# Designing a minibinder against a Planctomycetia histidine kinase

The starting design is an 87-residue helical minibinder that sits against a histidine kinase from Planctomycetia, possibly a single domain of it.

Target sequence: MNDVSQPAADATNSDTAAAVWFFSGDLLFASRIRSAAERAGVPFALLGRWPDDAPSLPRWIIVDLSTRAGAAAEIRRLASETFPTAQTIAYGPHVQAQRLSQARQAGYDKVLTRGQFDAALPDIFTAADG

Starting binder: HLSEEEIARAIKRILELFEIYNEEAKQEAVSILLSLLKRLAEEKGISYEEAAEELKDMFKELGVPEDDREFLFGVLKSLIREEEENQ

Predicted complex (target, then binder):
Amino acid sequence: MNDVSQPAADATNSDTAAAVWFFSGDLLFASRIRSAAERAGVPFALLGRWPDDAPSLPRWIIVDLSTRAGAAAEIRRLASETFPTAQTIAYGPHVQAQRLSQARQAGYDKVLTRGQFDAALPDIFTAADG
Amino acid sequence: HLSEEEIARAIKRILELFEIYNEEAKQEAVSILLSLLKRLAEEKGISYEEAAEELKDMFKELGVPEDDREFLFGVLKSLIREEEENQ
Repeated sequence: MNDVSQPAADATNSDTAAAVWFFSGDLLFASRIRSAAERAGVPFALLGRWPDDAPSLPRWIIVDLSTRAGAAAEIRRLASETFPTAQTIAYGPHVQAQRLSQARQAGYDKVLTRGQFDAALPDIFTAADG
Repeated sequence: HLSEEEIARAIKRILELFEIYNEEAKQEAVSILLSLLKRLAEEKGISYEEAAEELKDMFKELGVPEDDREFLFGVLKSLIREEEENQ
């Protein structure tokens, strides 16, 4: 008895294989990041919270400090424990200096202003090496 | 007619959906939140921006943690901008 017959199209669904995890409530900016990921050929997932059952290895974990600053330290800790090879990036408005400083203290690999992050988007997922 | 109990149930559902790892759950969460926004605005005869501020206050009164309130308000601002550009 074979109940699993045609998984290939569904297996390419970003829900199970996302390489980019984006934690944010900013849905409009999320579309820009999704587009950058699509141009780079990497699957993208928008997340509100750390998922209970984390799927395969994300290569980028990105946190929007304007909408998820309160979870940023916990997300960084979970990333280091669960996906230690993932690049962690936090970004936020330049006027929220305390949030940017706290993200640096939490150990994010990159901490950028929103403008710096937006300028970096064309190249951020250019990962010939993975 | 939008009640406090309906809003509380909707918020709990929205937060649960944002924890589920798939696009359909996220789309459902957004749809519920947008529906709350539009219904509140229509019921009270106020702008979407004013309704979003009222929802933020209601989240606080309902005991939603500050981090979740900040997240939900971020989503509301995105939805308002989308809705205004579609008009």

The end of the binder's first helix, the following loop and the second helix lie along the target stretch from A45 to D52. Its fourth helix covers target S24 to L28 and brings acidic side chains to target R49, R68 and R99.

All structures and binding effects here come from computation, not measurement. Each variant is built on, and compared with, the best design so far, called the current lead. Substitutions always refer to binder residues.

## 1. I20→K

Binder I20, in the loop after the first helix, has no stable contact with the target. Is I20→K a favourable change for binding?

Prediction: Yes, favourable, and the variant becomes the current lead. K20 forms no lasting contact either, so the interface does not explain the gain. Lysine may simply suit an exposed loop better.

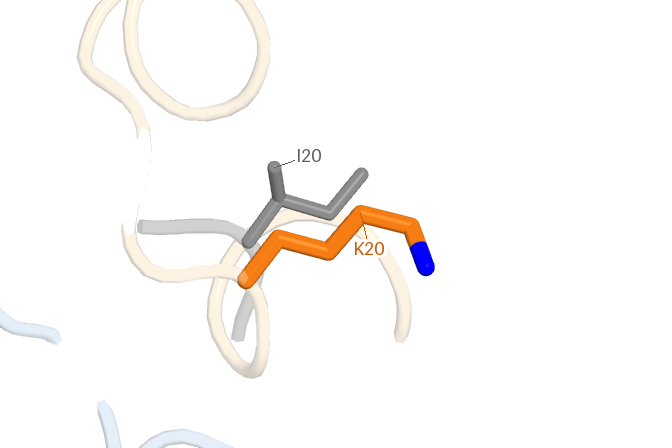
I20→K, with no target residue near enough to draw; close-ups show the old side chain in gray, the new in orange and target residues in blue. The close-ups each come from a single predicted structure, whose polar contacts are dashed; the discussion ignores those that don't recur across predictions.

## 2. E19→V

Binder E19 ends the first helix, resting on target R49 in a salt bridge, close to the like-charged D52. Is E19→V a good or bad idea?

Prediction: A bad idea; binding drops sharply, and the lead stays. The variant has no reliable modelled position on the target. Valine gives up the salt bridge, and its branching next to the backbone may fit this helix end poorly.

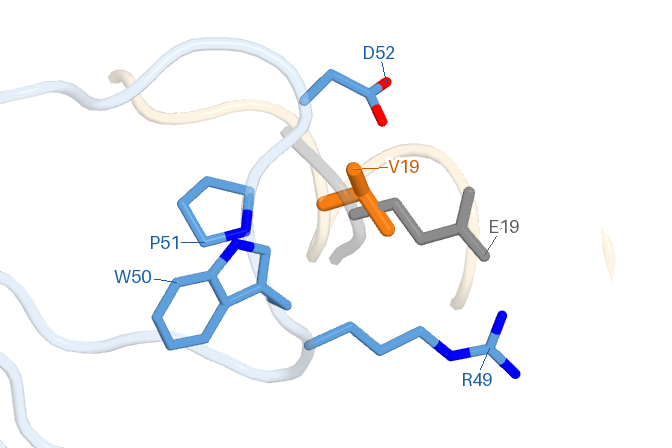
E19→V beside target R49, W50, P51 and D52.

## 3. D68→S

Binder D68, in the fourth helix, forms salt bridges with target R49 and R68. Does D68→S improve complementarity?

Prediction: No, binding worsens greatly, and the substitution is dropped. No dependable complex emerges. Serine is polar but uncharged, so it probably cannot replace a carboxylate among these arginines.

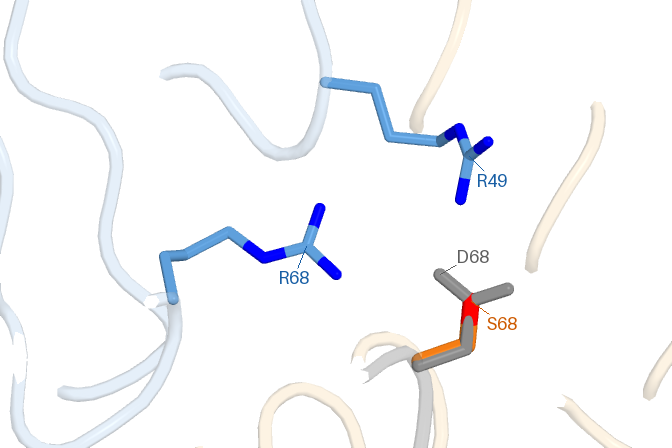
D68→S with target R49 and R68.

## 4. Y21→V

Binder Y21, in the loop, lies against target W21, A45, P51 and P55. Does the Y21→V variant outperform the current lead?

Prediction: Yes, it outperforms the lead and replaces it. V21 touches target D15 and P51. The contacts give no clear reason for the gain, though a smaller side chain may let the loop settle more comfortably.

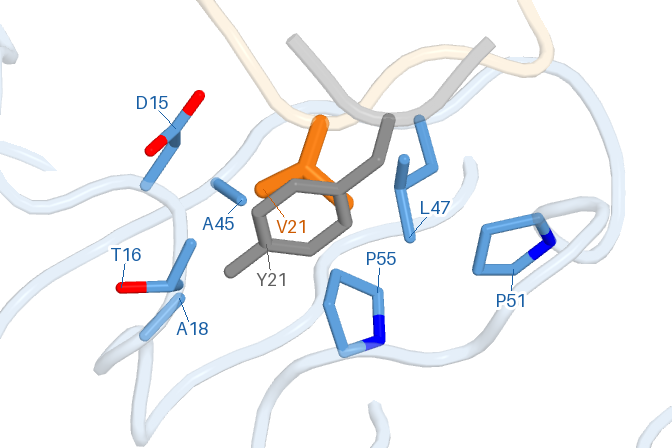
Y21→V among target residues including D15, A45, L47, P51 and P55.

## 5. E23→D/D68→L

Binder E23, in the second helix, forms a salt bridge with target R34, while binder D68 pairs with target R49 and R68. What is the expected effect of E23→D/D68→L?

Prediction: It is expected to diminish binding severely, so neither substitution is kept. The binder's placement becomes uncertain. Losing the charge at 68 could be enough, as the serine variant suggests, but the shorter acid at 23 may contribute.

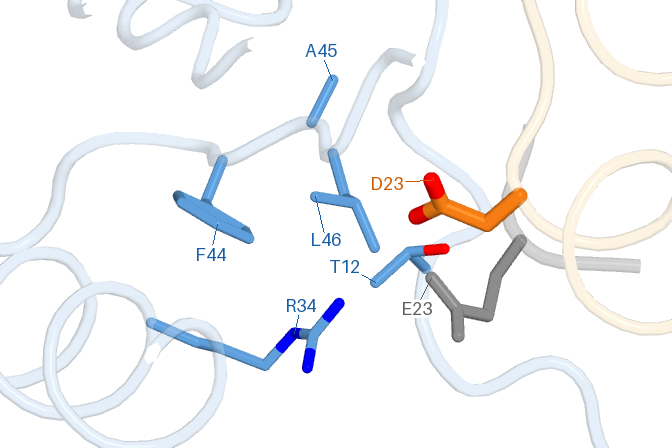
E23→D near target R34, F44, A45 and L46.

## 6. E23→N

Binder E23 still pairs with target R34 in the current lead. With E23→N, does the binder become less sticky toward the target?

Prediction: Yes, less sticky, and E23 stays. N23 has no persistent target contact. Shorter and neutral, asparagine probably lacks the reach and charge to hold the arginine.

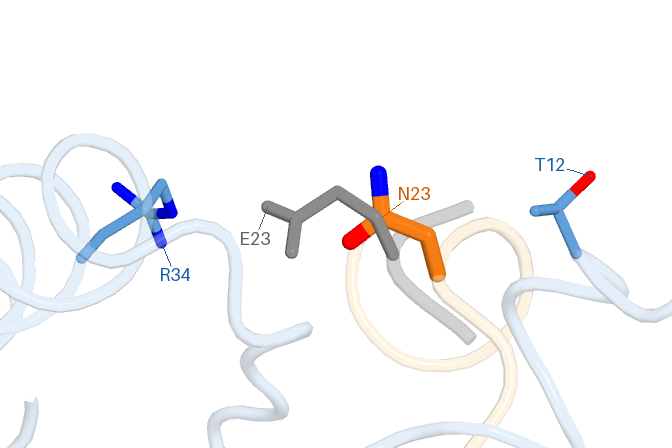
E23→N with target T12 and R34.

## 7. E19→G/E85→A

Binder E19 pairs with target R49 and sits near D52, whereas binder E85, late in the fourth helix, has no regular target contact. Is E19→G/E85→A a favourable change?

Prediction: Yes, strongly favourable, and both substitutions enter the lead. G19 makes a backbone-to-backbone hydrogen bond with target D52, while A85 stays off the interface. Glycine may relieve charge repulsion and let the backbones approach, but the share due to each substitution is unknown.

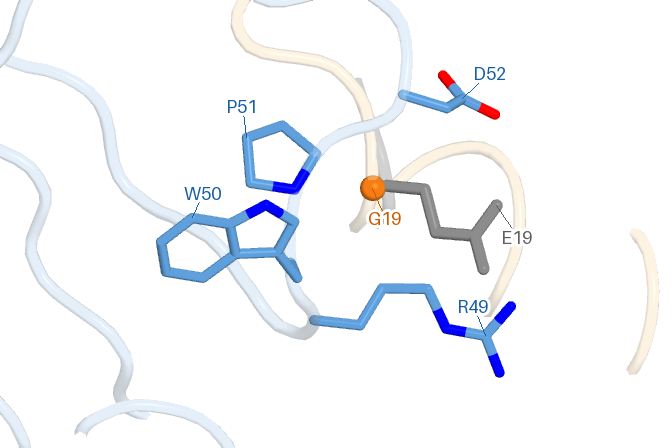
E19→G alongside target R49, W50, P51 and D52.

## 8. L62→I

Binder L62, in the third helix, makes no sustained contact with the target. Is L62→I a good or bad idea?

Prediction: Neither, really. Binding holds about steady, and the lead keeps L62. I62 also stays clear of the target, so exchanging similar hydrophobic side chains here probably disturbs little.

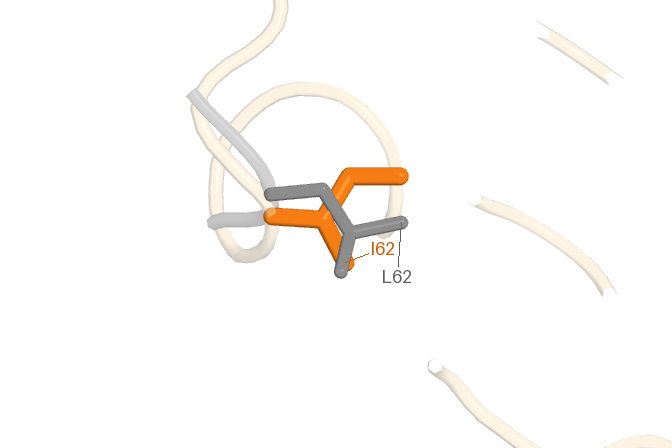
L62→I, with no target residue within drawing range.

## 9. K26→M/V75→M

Binder K26, in the second helix, rests on target L46 and hydrogen-bonds to its backbone. Binder V75, in the fourth, lies against target G25 and L27, with a backbone hydrogen bond to G25. Does K26→M/V75→M improve complementarity?

Prediction: No, binding worsens markedly, and the pair is rejected. M75 keeps valine's contacts, while M26 touches target L46 and L47 but lacks lysine's hydrogen bond.

Elsewhere, binder L15, V21 and N22 gain contacts. However, binder K20 and D68 lose salt bridges to target D52 and R49 respectively, and binder F71 loses a backbone bond to target T67. The interface seems to shift, though this variant alone cannot show which substitution is responsible.

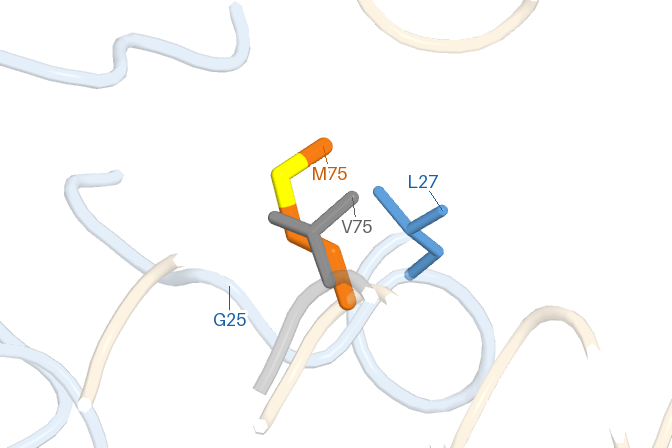
V75→M with target G25 and L27.

## 10. G19→T

Binder G19 shares a backbone hydrogen bond with target D52. Does the G19→T variant outperform the current lead?

Prediction: No, it underperforms, so glycine remains. T19 keeps that bond, adds a hydrogen bond to D52 and touches target R49, so lost contacts at this position are not the explanation. Like valine, threonine branches next to the backbone and may strain the helix end.

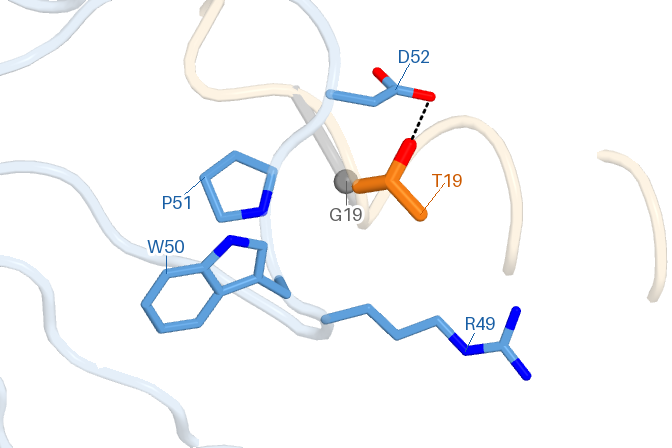
G19→T next to target R49, W50, P51 and D52.

## 11. L15→A/F71→I

Binder L15, in the first helix, only grazes target R49. Binder F71, in the fourth, nestles against target S24, G25, G48 and R68, with a backbone hydrogen bond to T67. What is the expected effect of L15→A/F71→I?

Prediction: It is expected to diminish binding greatly, and the lead is unchanged. No convincing binding arrangement is found. Isoleucine may fail to cover the glycine-lined surface as a flat ring does, but L15→A could also weaken the binder's own packing.

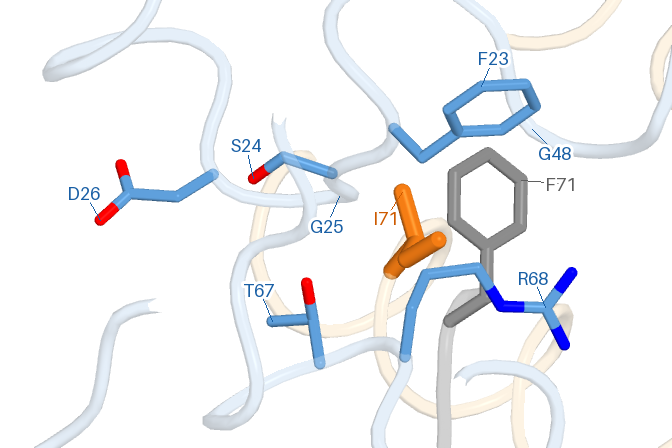
F71→I among target residues including S24, G25, G48, T67 and R68.

## 12. E61→R

Binder E61, in the third helix, has no stable target contact. With E61→R, does the binder become less sticky?

Prediction: Yes, less sticky, so E61 is retained. R61 forms no stable contact either, leaving the loss unexplained by the interface. One possibility is that added positive charge is unwelcome opposite an arginine-rich surface.

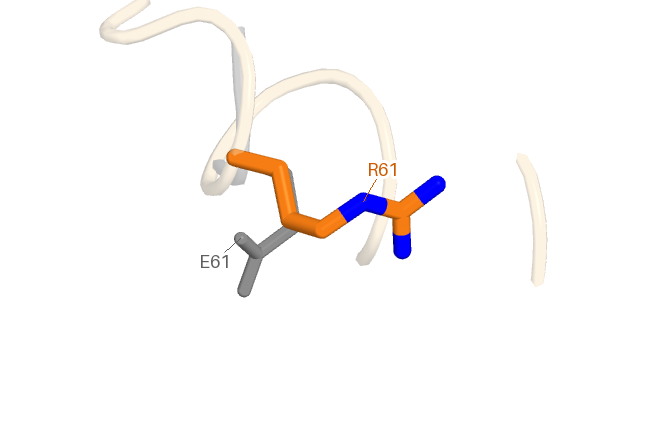
E61→R, with no target residue close enough to show.

## 13. V75→M

Binder V75 lies against target G25 and L27, its backbone bonded to that of G25. Is V75→M on its own a favourable change?

Prediction: Yes, favourable, and it joins the lead. M75 has the same partners, while binder F18 gains packing against target L46 and L47, and binder L79 against target L27. The longer, flexible side chain may help its neighbours seat. This also implicates K26→M, alone or in combination, in the loss seen with variant 9.

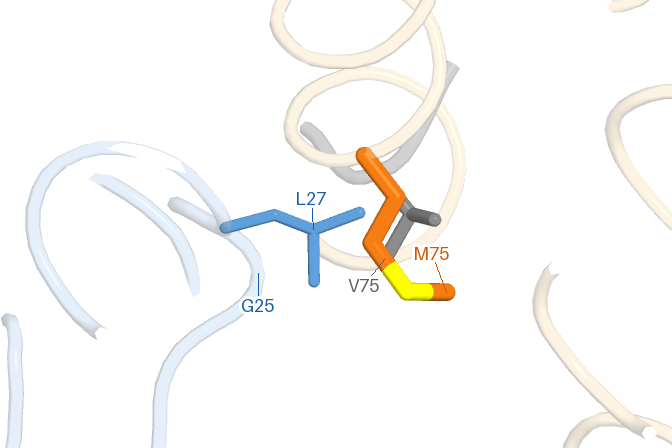
V75→M beside target G25 and L27.

## 14. E16→D/D67→A

Binder E16, in the first helix, just brushes target R49. Binder D67, in the fourth, holds target R68 through a salt bridge and a backbone hydrogen bond, and rests on G70. Is E16→D/D67→A a good or bad idea?

Prediction: A bad idea; binding drops steeply, and neither substitution is carried forward. The modelled complex is too uncertain to read contacts from. Removing the charge facing R68 is a plausible cause, although the substitutions are not tested separately.

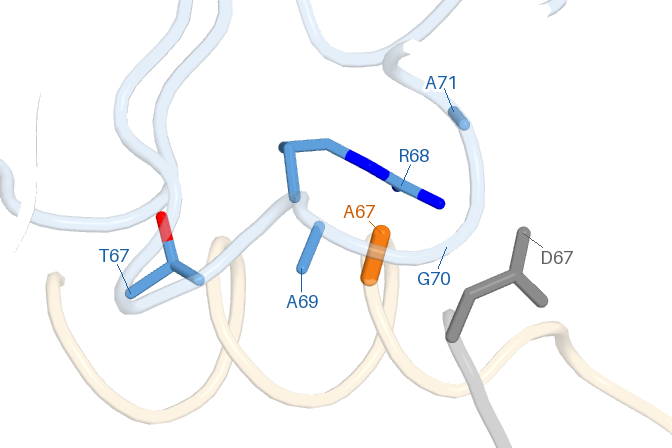
D67→A near target T67, R68, A69, G70 and A71.

## 15. F18→S

Binder F18, in the first helix, covers target L46, L47 and G48, and its backbone hydrogen-bonds with those of G48 and R49. Does F18→S improve complementarity?

Prediction: No, binding worsens, and F18 stays. S18 retains only the contacts with G48. Binder K20 and V21 let go of target D53, while binder K26 loses its bond to target L46 and sits near the like-charged R34. The ring probably steadies this whole region.

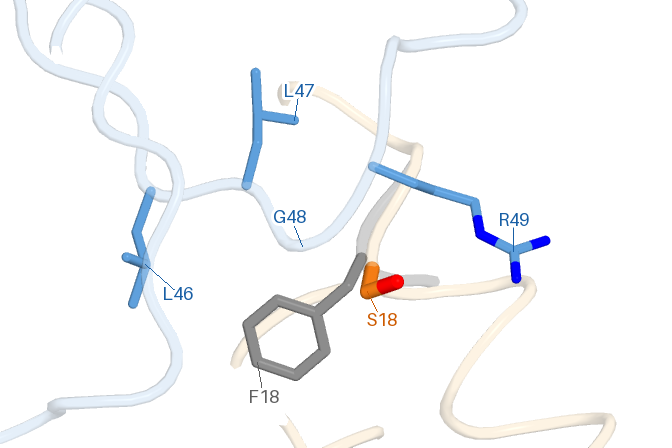
F18→S with target L46, L47, G48 and R49.

## 16. S78→K/L79→H

Binder S78 and L79, in the fourth helix, both touch target L27, and S78 hydrogen-bonds to its backbone. Does the S78→K/L79→H variant outperform the current lead?

Prediction: No, it underperforms by a wide margin and is set aside. It has no trustworthy docked position. Lysine may crowd the site and histidine may be too polar beside L27, but their effects cannot be separated.

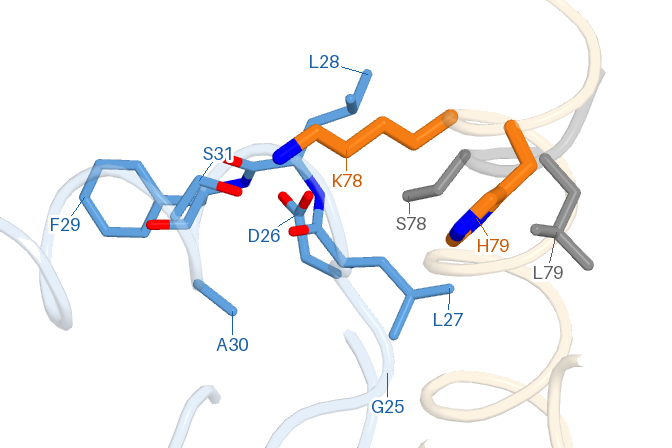
S78→K/L79→H facing target residues G25 to S31, including L27 and L28.

## What this target wants from a binder

The best design is variant 13, which carries E19→G/I20→K/Y21→V/V75→M/E85→A. It is predicted to bind far better than the start, with a confidently modelled interface.

Final binder: HLSEEEIARAIKRILELFGKVNEEAKQEAVSILLSLLKRLAEEKGISYEEAAEELKDMFKELGVPEDDREFLFGMLKSLIREEEANQ

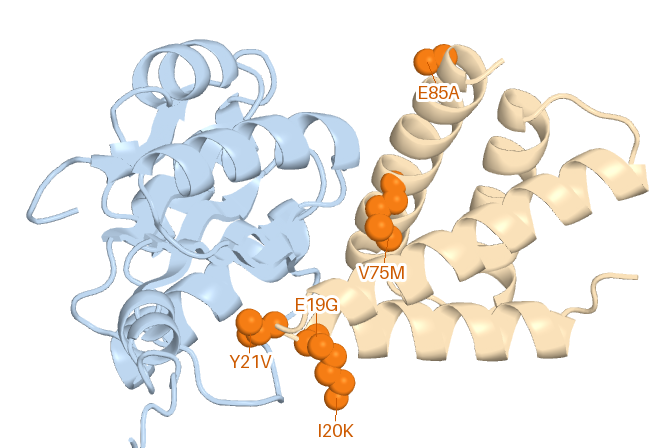
The final complex, with the target in pale blue, the binder in pale orange and side chains that differ from the start as orange spheres.

Along target L46 to D53, the predictions favour a large hydrophobic ring at binder position 18, glycine at 19, lysine at 20 and a compact valine at 21. In the final model, this segment hydrogen-bonds through its backbone, and K20 pairs with target D52. Binder K26, which bonds to the backbone of target L46, also appears worth keeping.

Opposite the target's arginines, the predictions favour acids: binder E23 for R34 and binder D68 for R68. Binder D67 also pairs with R68, though it is changed only alongside another residue. The pairing of binder E70 with target R99 is untested.

Over target S24 to L28, they favour methionine at binder position 75. Aromatic F71, small polar S78 and hydrophobic L79 complete this patch, with support only from paired substitutions.

The predictions argue against neutralising the tested interface acids, placing valine or threonine at 19, shrinking F18 to serine or putting arginine at 61. Extra contacts alone, as T19 shows, do not guarantee better predicted binding.